The starting design was a 74-residue helical minibinder against an ASCH domain-containing protein from Streptomyces. It sat with three helices against a surface made mostly of loops. Every structure and outcome described here is a computational prediction, and none comes from an experiment.

Target sequence: MRALTIRQPWAGAIVHQTKRVENRTWKLPAAHHGARILIHAGAQPDKTAEVNGPNLDVYSAIIGVATITGCHWSSEWQCCGYWAFENTYHWTLSDVIALPEPVPAKGALGFWTPSDDIVNAALRQDTAVAR

Starting binder: NNHANPDVQAETAMMKALFRYRRAGDEEGAQAVIDEFIDYSVENFGLSVEEARRNLAQVVADPEALDLDEVLAQ

A model of the two together, with the target as the first chain:
Amino acid sequence: MRALTIRQPWAGAIVHQTKRVENRTWKLPAAHHGARILIHAGAQPDKTAEVNGPNLDVYSAIIGVATITGCHWSSEWQCCGYWAFENTYHWTLSDVIALPEPVPAKGALGFWTPSDDIVNAALRQDTAVAR
Amino acid sequence: NNHANPDVQAETAMMKALFRYRRAGDEEGAQAVIDEFIDYSVENFGLSVEEARRNLAQVVADPEALDLDEVLAQ
Repeated sequence: MRALTIRQPWAGAIVHQTKRVENRTWKLPAAHHGARILIHAGAQPDKTAEVNGPNLDVYSAIIGVATITGCHWSSEWQCCGYWAFENTYHWTLSDVIALPEPVPAKGALGFWTPSDDIVNAALRQDTAVAR
Repeated sequence: NNHANPDVQAETAMMKALFRYRRAGDEEGAQAVIDEFIDYSVENFGLSVEEARRNLAQVVADPEALDLDEVLAQ
């Protein structure tokens, strides 16, 4: 199972707020279309972001799970909602779960593979989806 | 700048340079970019050198992520 590292507050906006698009400079690889991924909050914040609210202060940890549903490019700001920036690829997200207990982990570039122990600790909390 | 994660910008720049050097047959230039990727991963994510090499191998194996035609066209 792959993880994607996202700087706060954007990672928290996905798992705790309404952000359902990830803005990326490159096209989503075909192997990841429809993939369920771990949302990892990076070690450093994006200091330029103006997102407010609770639960935006967890770093270096897996904080959620999401499904990547699609990818499109747009030159138009907010083409697919409030969180979509202009002149970027939009990776759309669904079935977002926030982990009650974030799982500490180092981040990495791109889609990366956490250790089995980290994945299992995260997915044990995802069993609440079967509720 | 605030429209793209600085880590994503750094990854994009390094991968563009790596693919350009490899296409040109410039192994010295390619190795310099590999060393830069490792240093970035150690400094910014706290990875070991071995973990950073594994991460680089995963990033390089996803060439469709970079759209090589656009990357190489500049």

The binder's first helix lay along the target's Arg7, Arg24, Thr25 and Trp26. Its second helix covered the target's Gly107 to Leu109, and its third ran from the target's Lys106 to Thr113 and His32. Each candidate was made from the best design so far, initially this one. Mutated positions are always the binder's.

The first candidate combined Tyr40 to Gln with Asp62 to His. Tyr40 had rested on the target's Leu109, and Asp62 had hydrogen bonded to the target's His32. Predicted affinity fell far below that of the starting design, and no reliable binding arrangement emerged. Losing an aromatic cover for leucine or a hydrogen bond could each have hurt, but the pair did not separate them.

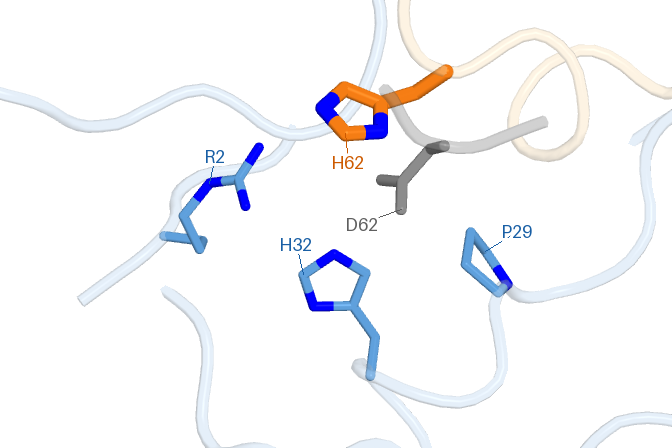
Asp62 to His near the target's Arg2, Pro29 and His32, with the old side chain gray, the new one orange and target residues blue. Only one of the repeated predictions is pictured each time, with dashes for its possible hydrogen bonds; the text goes by what most predictions agree on, which may be fewer bonds.

Next came Glu11 to Leu with Tyr40 to Ile. Both original residues touched the target's Leu109, and Glu11 also lay against the target's Trp26 and hydrogen bonded to the backbone of Gly110. This variant was predicted to bind far less strongly, with no dependable pose. Leucine cannot make that side-chain hydrogen bond and isoleucine lacks tyrosine's reach, so either may have mattered.

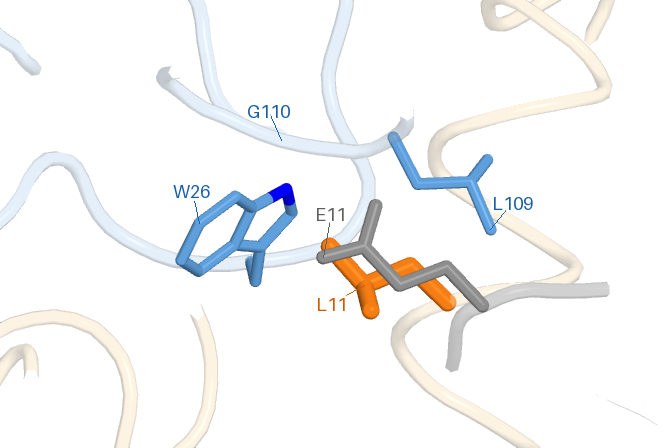
Glu11 to Leu beside the target's Trp26, Leu109 and Gly110.

His3 to Ala changed a residue near the binder's N-terminus that leaned on the target's Phe85. The prediction was a decline in affinity. Alanine kept no consistent contact with the target, which suggests that the histidine ring was useful even at the edge of the site.

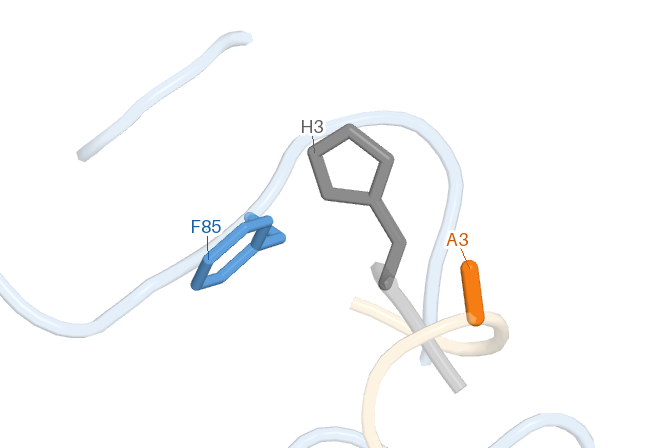
His3 to Ala near the target's Phe85.

Asn55 to Val and Gln58 to Asn both lay in the third helix. Asn55 had touched the target's Ala108 and hydrogen bonded to the backbone of Leu109, while Gln58 had bonded to the target's Thr113. The binder bearing both was predicted to hold on far less tightly and could not be placed with confidence. Valine has no polar group and asparagine is shorter than glutamine, so both bonds were plausibly at risk.

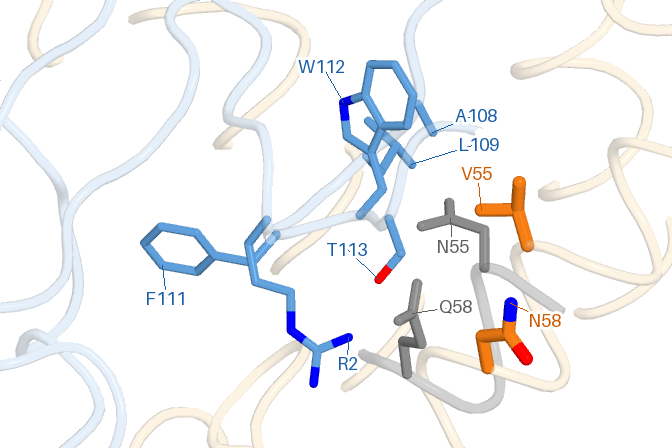
Asn55 to Val and Gln58 to Asn, with the target's Arg2, Ala108, Leu109, Phe111, Trp112 and Thr113.

Asp62 to His was then tried alone, replacing the hydrogen-bond partner of the target's His32. Its predicted affinity trailed that of the starting design. The histidine only grazed the target's Arg2, and a new bond from binder Thr12 to the target's Trp26 did not compensate. Aspartate apparently suited His32 better. Since this loss was milder than the first candidate's, Tyr40 to Gln had probably added to the damage there.

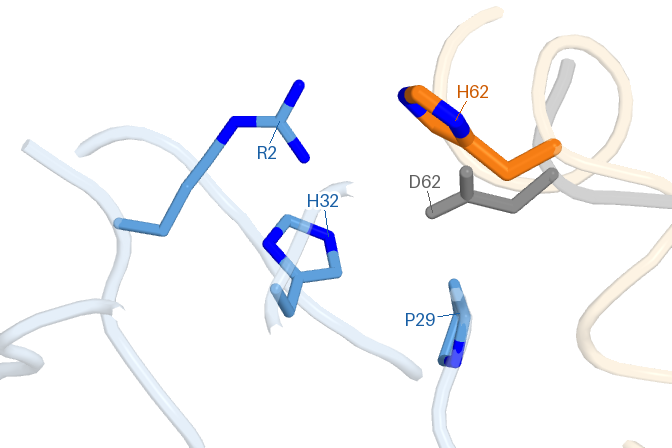
Asp62 to His with the target's Arg2, Pro29 and His32.

Ser41 to Arg altered a second-helix residue that just brushed the target's Leu109. Binding was predicted to be far weaker, and no convincing pose was found. A long, positive side chain probably did not fit so near the closely surrounded leucine.

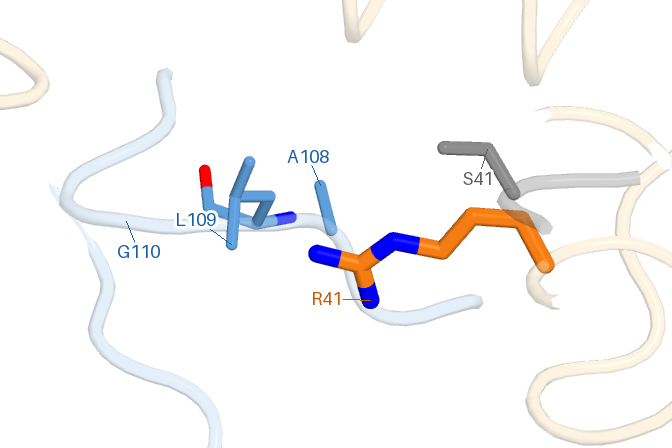
Ser41 to Arg beside the target's Ala108, Leu109 and Gly110.

Another candidate paired Glu11 to Asn with Phe45 to Leu. Glu11 had spanned the target's Trp26, Leu109 and Gly110, and Phe45 had lain across the target's Gly107, Ala108 and Leu109. The result was a large drop in predicted affinity, with the binder's position left uncertain. Both replacements were smaller and may have loosened the hold on this loop from two sides.

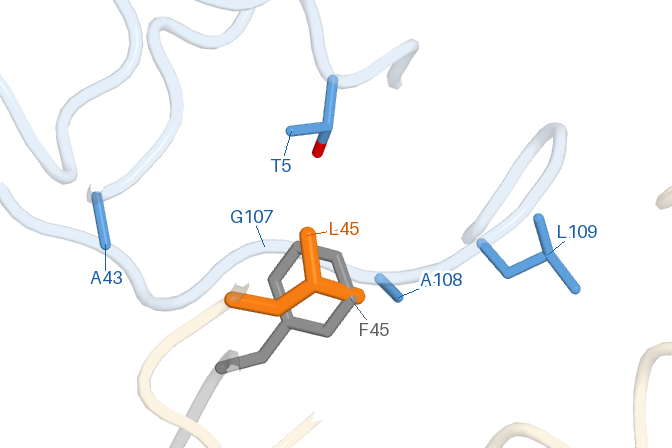
Phe45 to Leu with the target's Thr5, Ala43, Gly107, Ala108 and Leu109.

Thr12 to Ser came with Leu66 to Trp. Thr12 had hydrogen bonded to the target's Thr25 and touched Trp26, whereas Leu66 had no lasting contact. In the model, this binder engaged less tightly than the starting design. Ser12 hardly reached Thr25, and Trp66 settled on the target's Trp26. The new aromatic contact was not enough to give a net gain, though the pair could not show which mutation was costly.

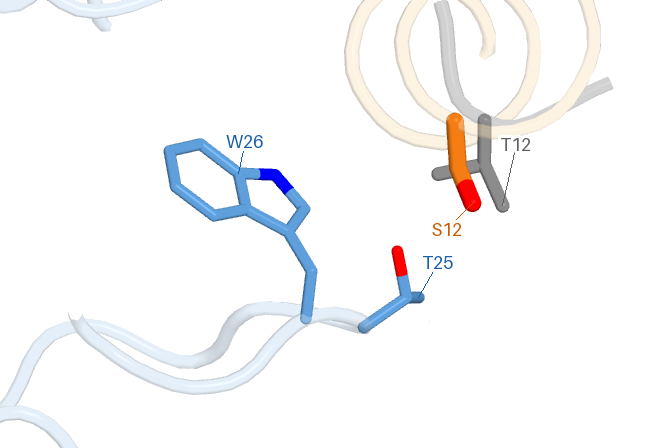
Thr12 to Ser near the target's Thr25 and Trp26.

Val59 to Asn changed a third-helix residue in only glancing contact with the target's Leu109. Computed affinity was far lower, and the binder had no trustworthy pose. An amide may have been poorly accommodated in this hydrophobic spot, or may have unsettled the binder's own helix packing.

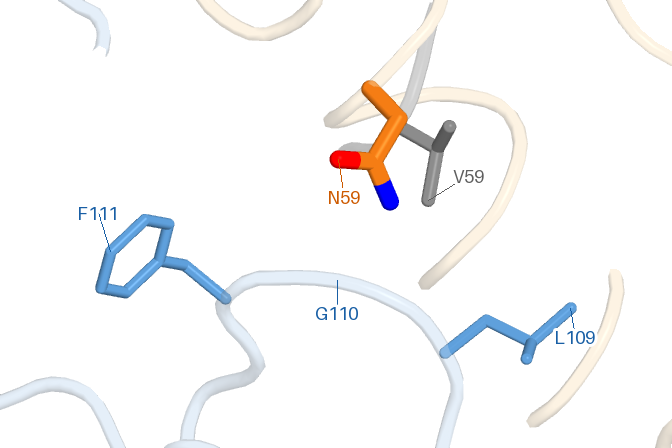
Val59 to Asn, overlaid on the earlier design's pose, with the target's Leu109, Gly110 and Phe111.

Asn5 to Glu was combined with Phe45 to Leu. Asn5 had skimmed the target's Arg7, and Phe45 had covered the target's Gly107 to Leu109. The variant was predicted to bind less strongly, and its pose moved. Glu5 formed a salt bridge with the target's Lys19, bonded to Asn23 and touched Trp10 and Phe85, but sat near the like-charged Glu22. Leu45 met the target's Thr5, Gly107 and Ala108, while neither it nor binder Tyr40 still packed against Leu109. The new contacts seemingly failed to repay those given up.

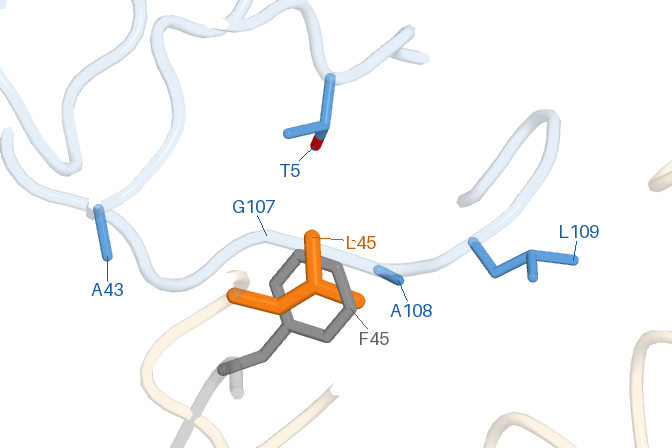
Phe45 to Leu shown with the target's Thr5, Ala43, Gly107, Ala108 and Leu109.

Phe45 to Val, by itself, replaced the ring over the target's Gly107, Ala108 and Leu109. Predicted affinity declined sharply, and no well-defined complex formed. Valine is hydrophobic too, so the position likely needed the breadth of a ring to cover that stretch of loop. Its branched shape is also less comfortable in a helix.

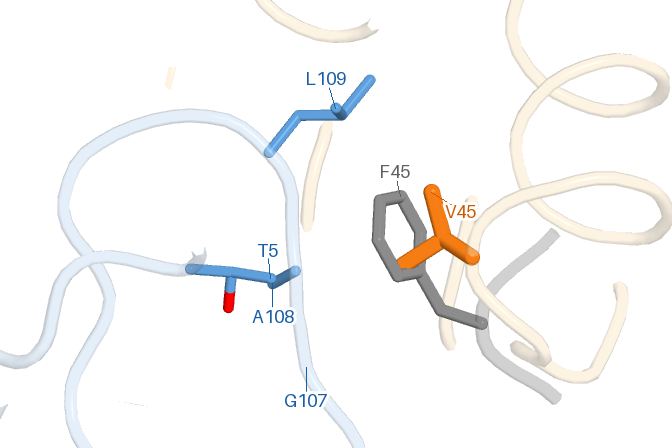
Phe45 to Val with the target's Thr5, Gly107, Ala108 and Leu109.

Ala4 to Val and Pro63 to Trp changed two residues with no regular target contact. The binder bearing them was predicted to engage far more tightly and became the best design so far. Val4 reached the target's Thr25, and Trp63 packed against Trp26. Binder Val59, Asp62 and Leu66 also gained packing on the target's Leu109, His32 and Pro29 respectively, although His3 left Phe85. Adding an aromatic partner for Trp26 and removing a proline from the third helix could both have helped, but Val4 may have shared the credit.

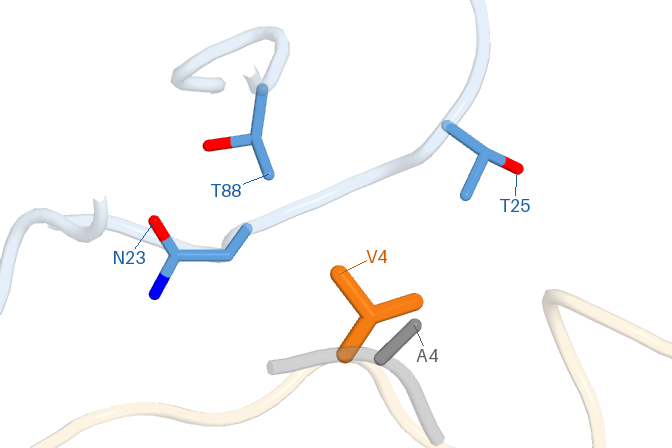
Ala4 to Val near the target's Asn23, Thr25 and Thr88.

On that new background, Ser41 to Asp was paired with Val59 to Ile. Ser41 lightly touched the target's Leu109, and Val59 now sat firmly against it. Predicted affinity fell short of the best design so far. Asp41 touched the target's Ala108 and Leu109 and bonded to the Leu109 backbone, while Ile59 reached Leu109 and Gly110. Binder Gln58 traded its bond to the target's Thr113 backbone for one to Phe111. The added contacts do not explain the loss, though crowding or a partly buried charge might.

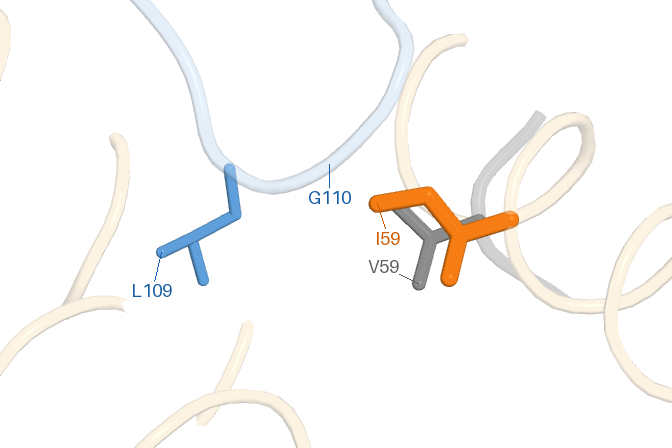
Val59 to Ile beside the target's Leu109 and Gly110.

Tyr40 to Phe and Trp63 to Phe swapped the rings resting on the target's Leu109 and Trp26, respectively. The variant was predicted to bind about as strongly as the best design so far and was not kept. Each phenylalanine retained its predecessor's partner. That suggests aromatic packing mattered more than the tyrosine hydroxyl or the full size of tryptophan.

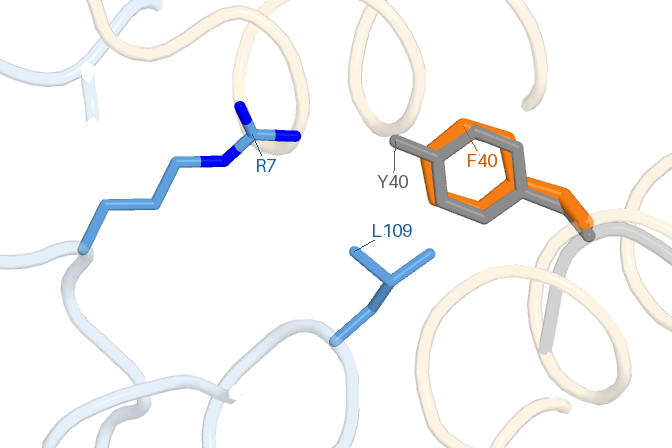
Tyr40 to Phe with the target's Arg7 and Leu109.

Val4 to Ile came with Glu51 to Leu. Val4 had touched the target's Thr25, and Glu51 had formed a salt bridge with the target's Lys106. Predicted affinity was essentially unchanged, so neither was carried forward. Ile4 added contacts with the target's Asn23 and Thr88, while Leu51 had no stable partner. Either the salt bridge was worth little, as is common in exposed positions, or the extra packing offset its loss.

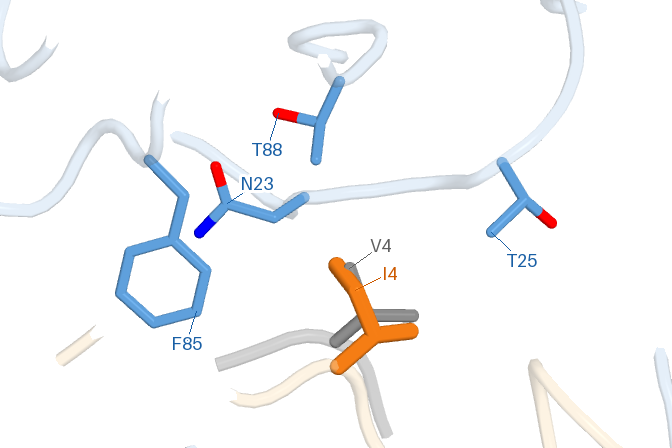
Val4 to Ile with the target's Asn23, Thr25, Phe85 and Thr88.

Glu11 to Arg reversed the charge of a residue that, in this background, lay against the target's Leu109. This binder was modelled as engaging far less tightly than the best design so far. Arg11 still touched the target's Trp26, Leu109 and Gly110, but binder Gln58 lost its bond to the target's Thr113 backbone. A positive charge was probably unwelcome near the target's Arg24, consistent with the poor showing of both earlier candidates that had removed this glutamate.

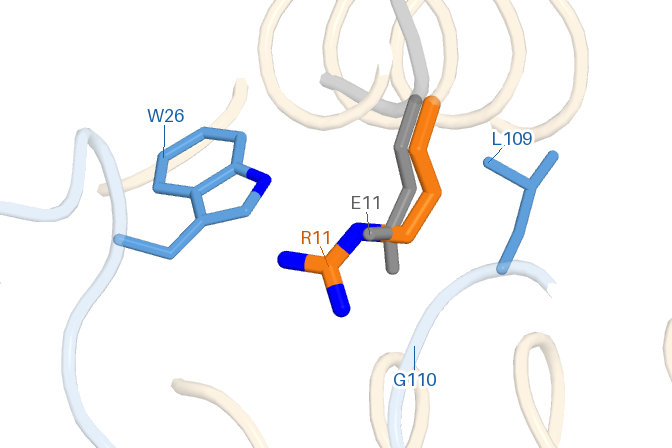
Glu11 to Arg beside the target's Trp26, Leu109 and Gly110.

Thr12 to Ser was then tried alone, at a residue that hydrogen bonded to the target's Thr25. Its predicted affinity exceeded that of the best design so far, and it took over that place. Ser12 and binder Val8 now rested on the target's Trp26, Glu11 formed a salt bridge with the target's Arg24, and His3 returned to Phe85, while Val4 left Thr25. Dropping a methyl group may have let the first helix seat better. The earlier candidate with this serine had carried Trp66 and lacked Val4 and Trp63, so its surroundings probably made the difference.

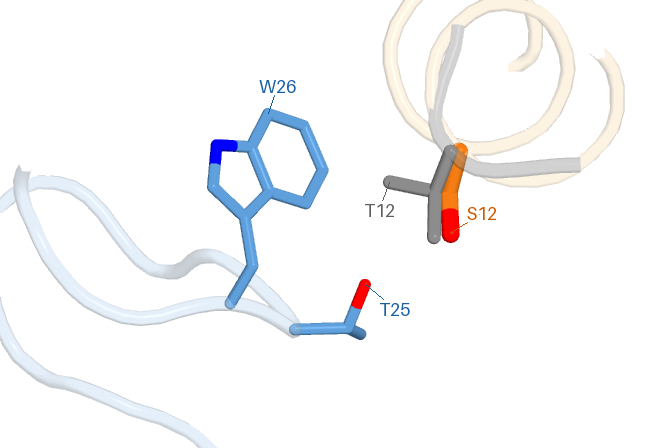
Thr12 to Ser with the target's Thr25 and Trp26.

With Ser12 in place, Phe45 to Leu was paired with Glu70 to Ile. Phe45 still covered the target's Gly107 to Leu109, and Glu70 now formed a salt bridge with the target's Lys27. Binding was predicted to be weaker than for the best design so far. Leu45 kept Ala108 and Leu109 but missed Gly107, Ile70 made no sustained contact, and binder Glu11 lost the target's Arg24 and Leu109. Either mutation could have contributed, although every candidate that replaced Phe45 had lost ground.

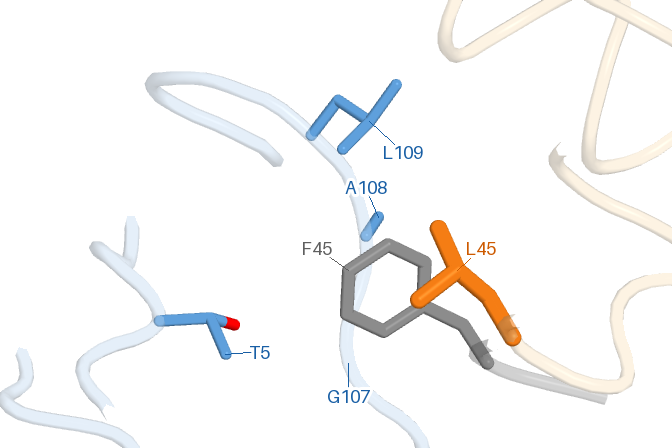
Phe45 to Leu near the target's Thr5, Gly107, Ala108 and Leu109.

The best design overall carried Ala4 to Val, Thr12 to Ser and Pro63 to Trp. It was predicted to bind far more strongly than the starting design, with a confidently modelled interface.

Final binder: NNHVNPDVQAESAMMKALFRYRRAGDEEGAQAVIDEFIDYSVENFGLSVEEARRNLAQVVADWEALDLDEVLAQ

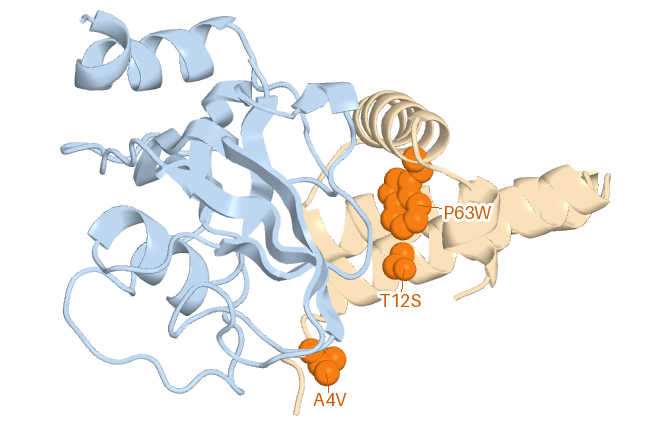
The whole final complex, with the target pale blue, the binder pale orange and the side chains that differ from the start as orange spheres.

For this target, the predictions favored a binder built around two hydrophobic residues, the target's Leu109 and Trp26. Leu109 was best enclosed by binder Phe37, Phe45, Val59 and an aromatic at 40, where tyrosine and phenylalanine both appeared to serve. Trp26 was best met by an aromatic at binder position 63, with Val8 and Leu66 alongside and, in that setting, a small serine at 12.

Around those patches, the predictions favored keeping binder Glu11 for the target's Arg24 and Gly110 backbone, Asp62 for His32, and His3 for Phe85. Binder Asn55 and Gln58 looked worth keeping for their bonds to the target's Leu109 backbone and Thr113, though they were only changed together. Binder positions 4 and 51 seemed more forgiving. The changes to avoid were a smaller side chain at 45, a non-aromatic one at 40, a polar one at 59, a long positive one at 41, and loss or reversal of the negative charge at 11.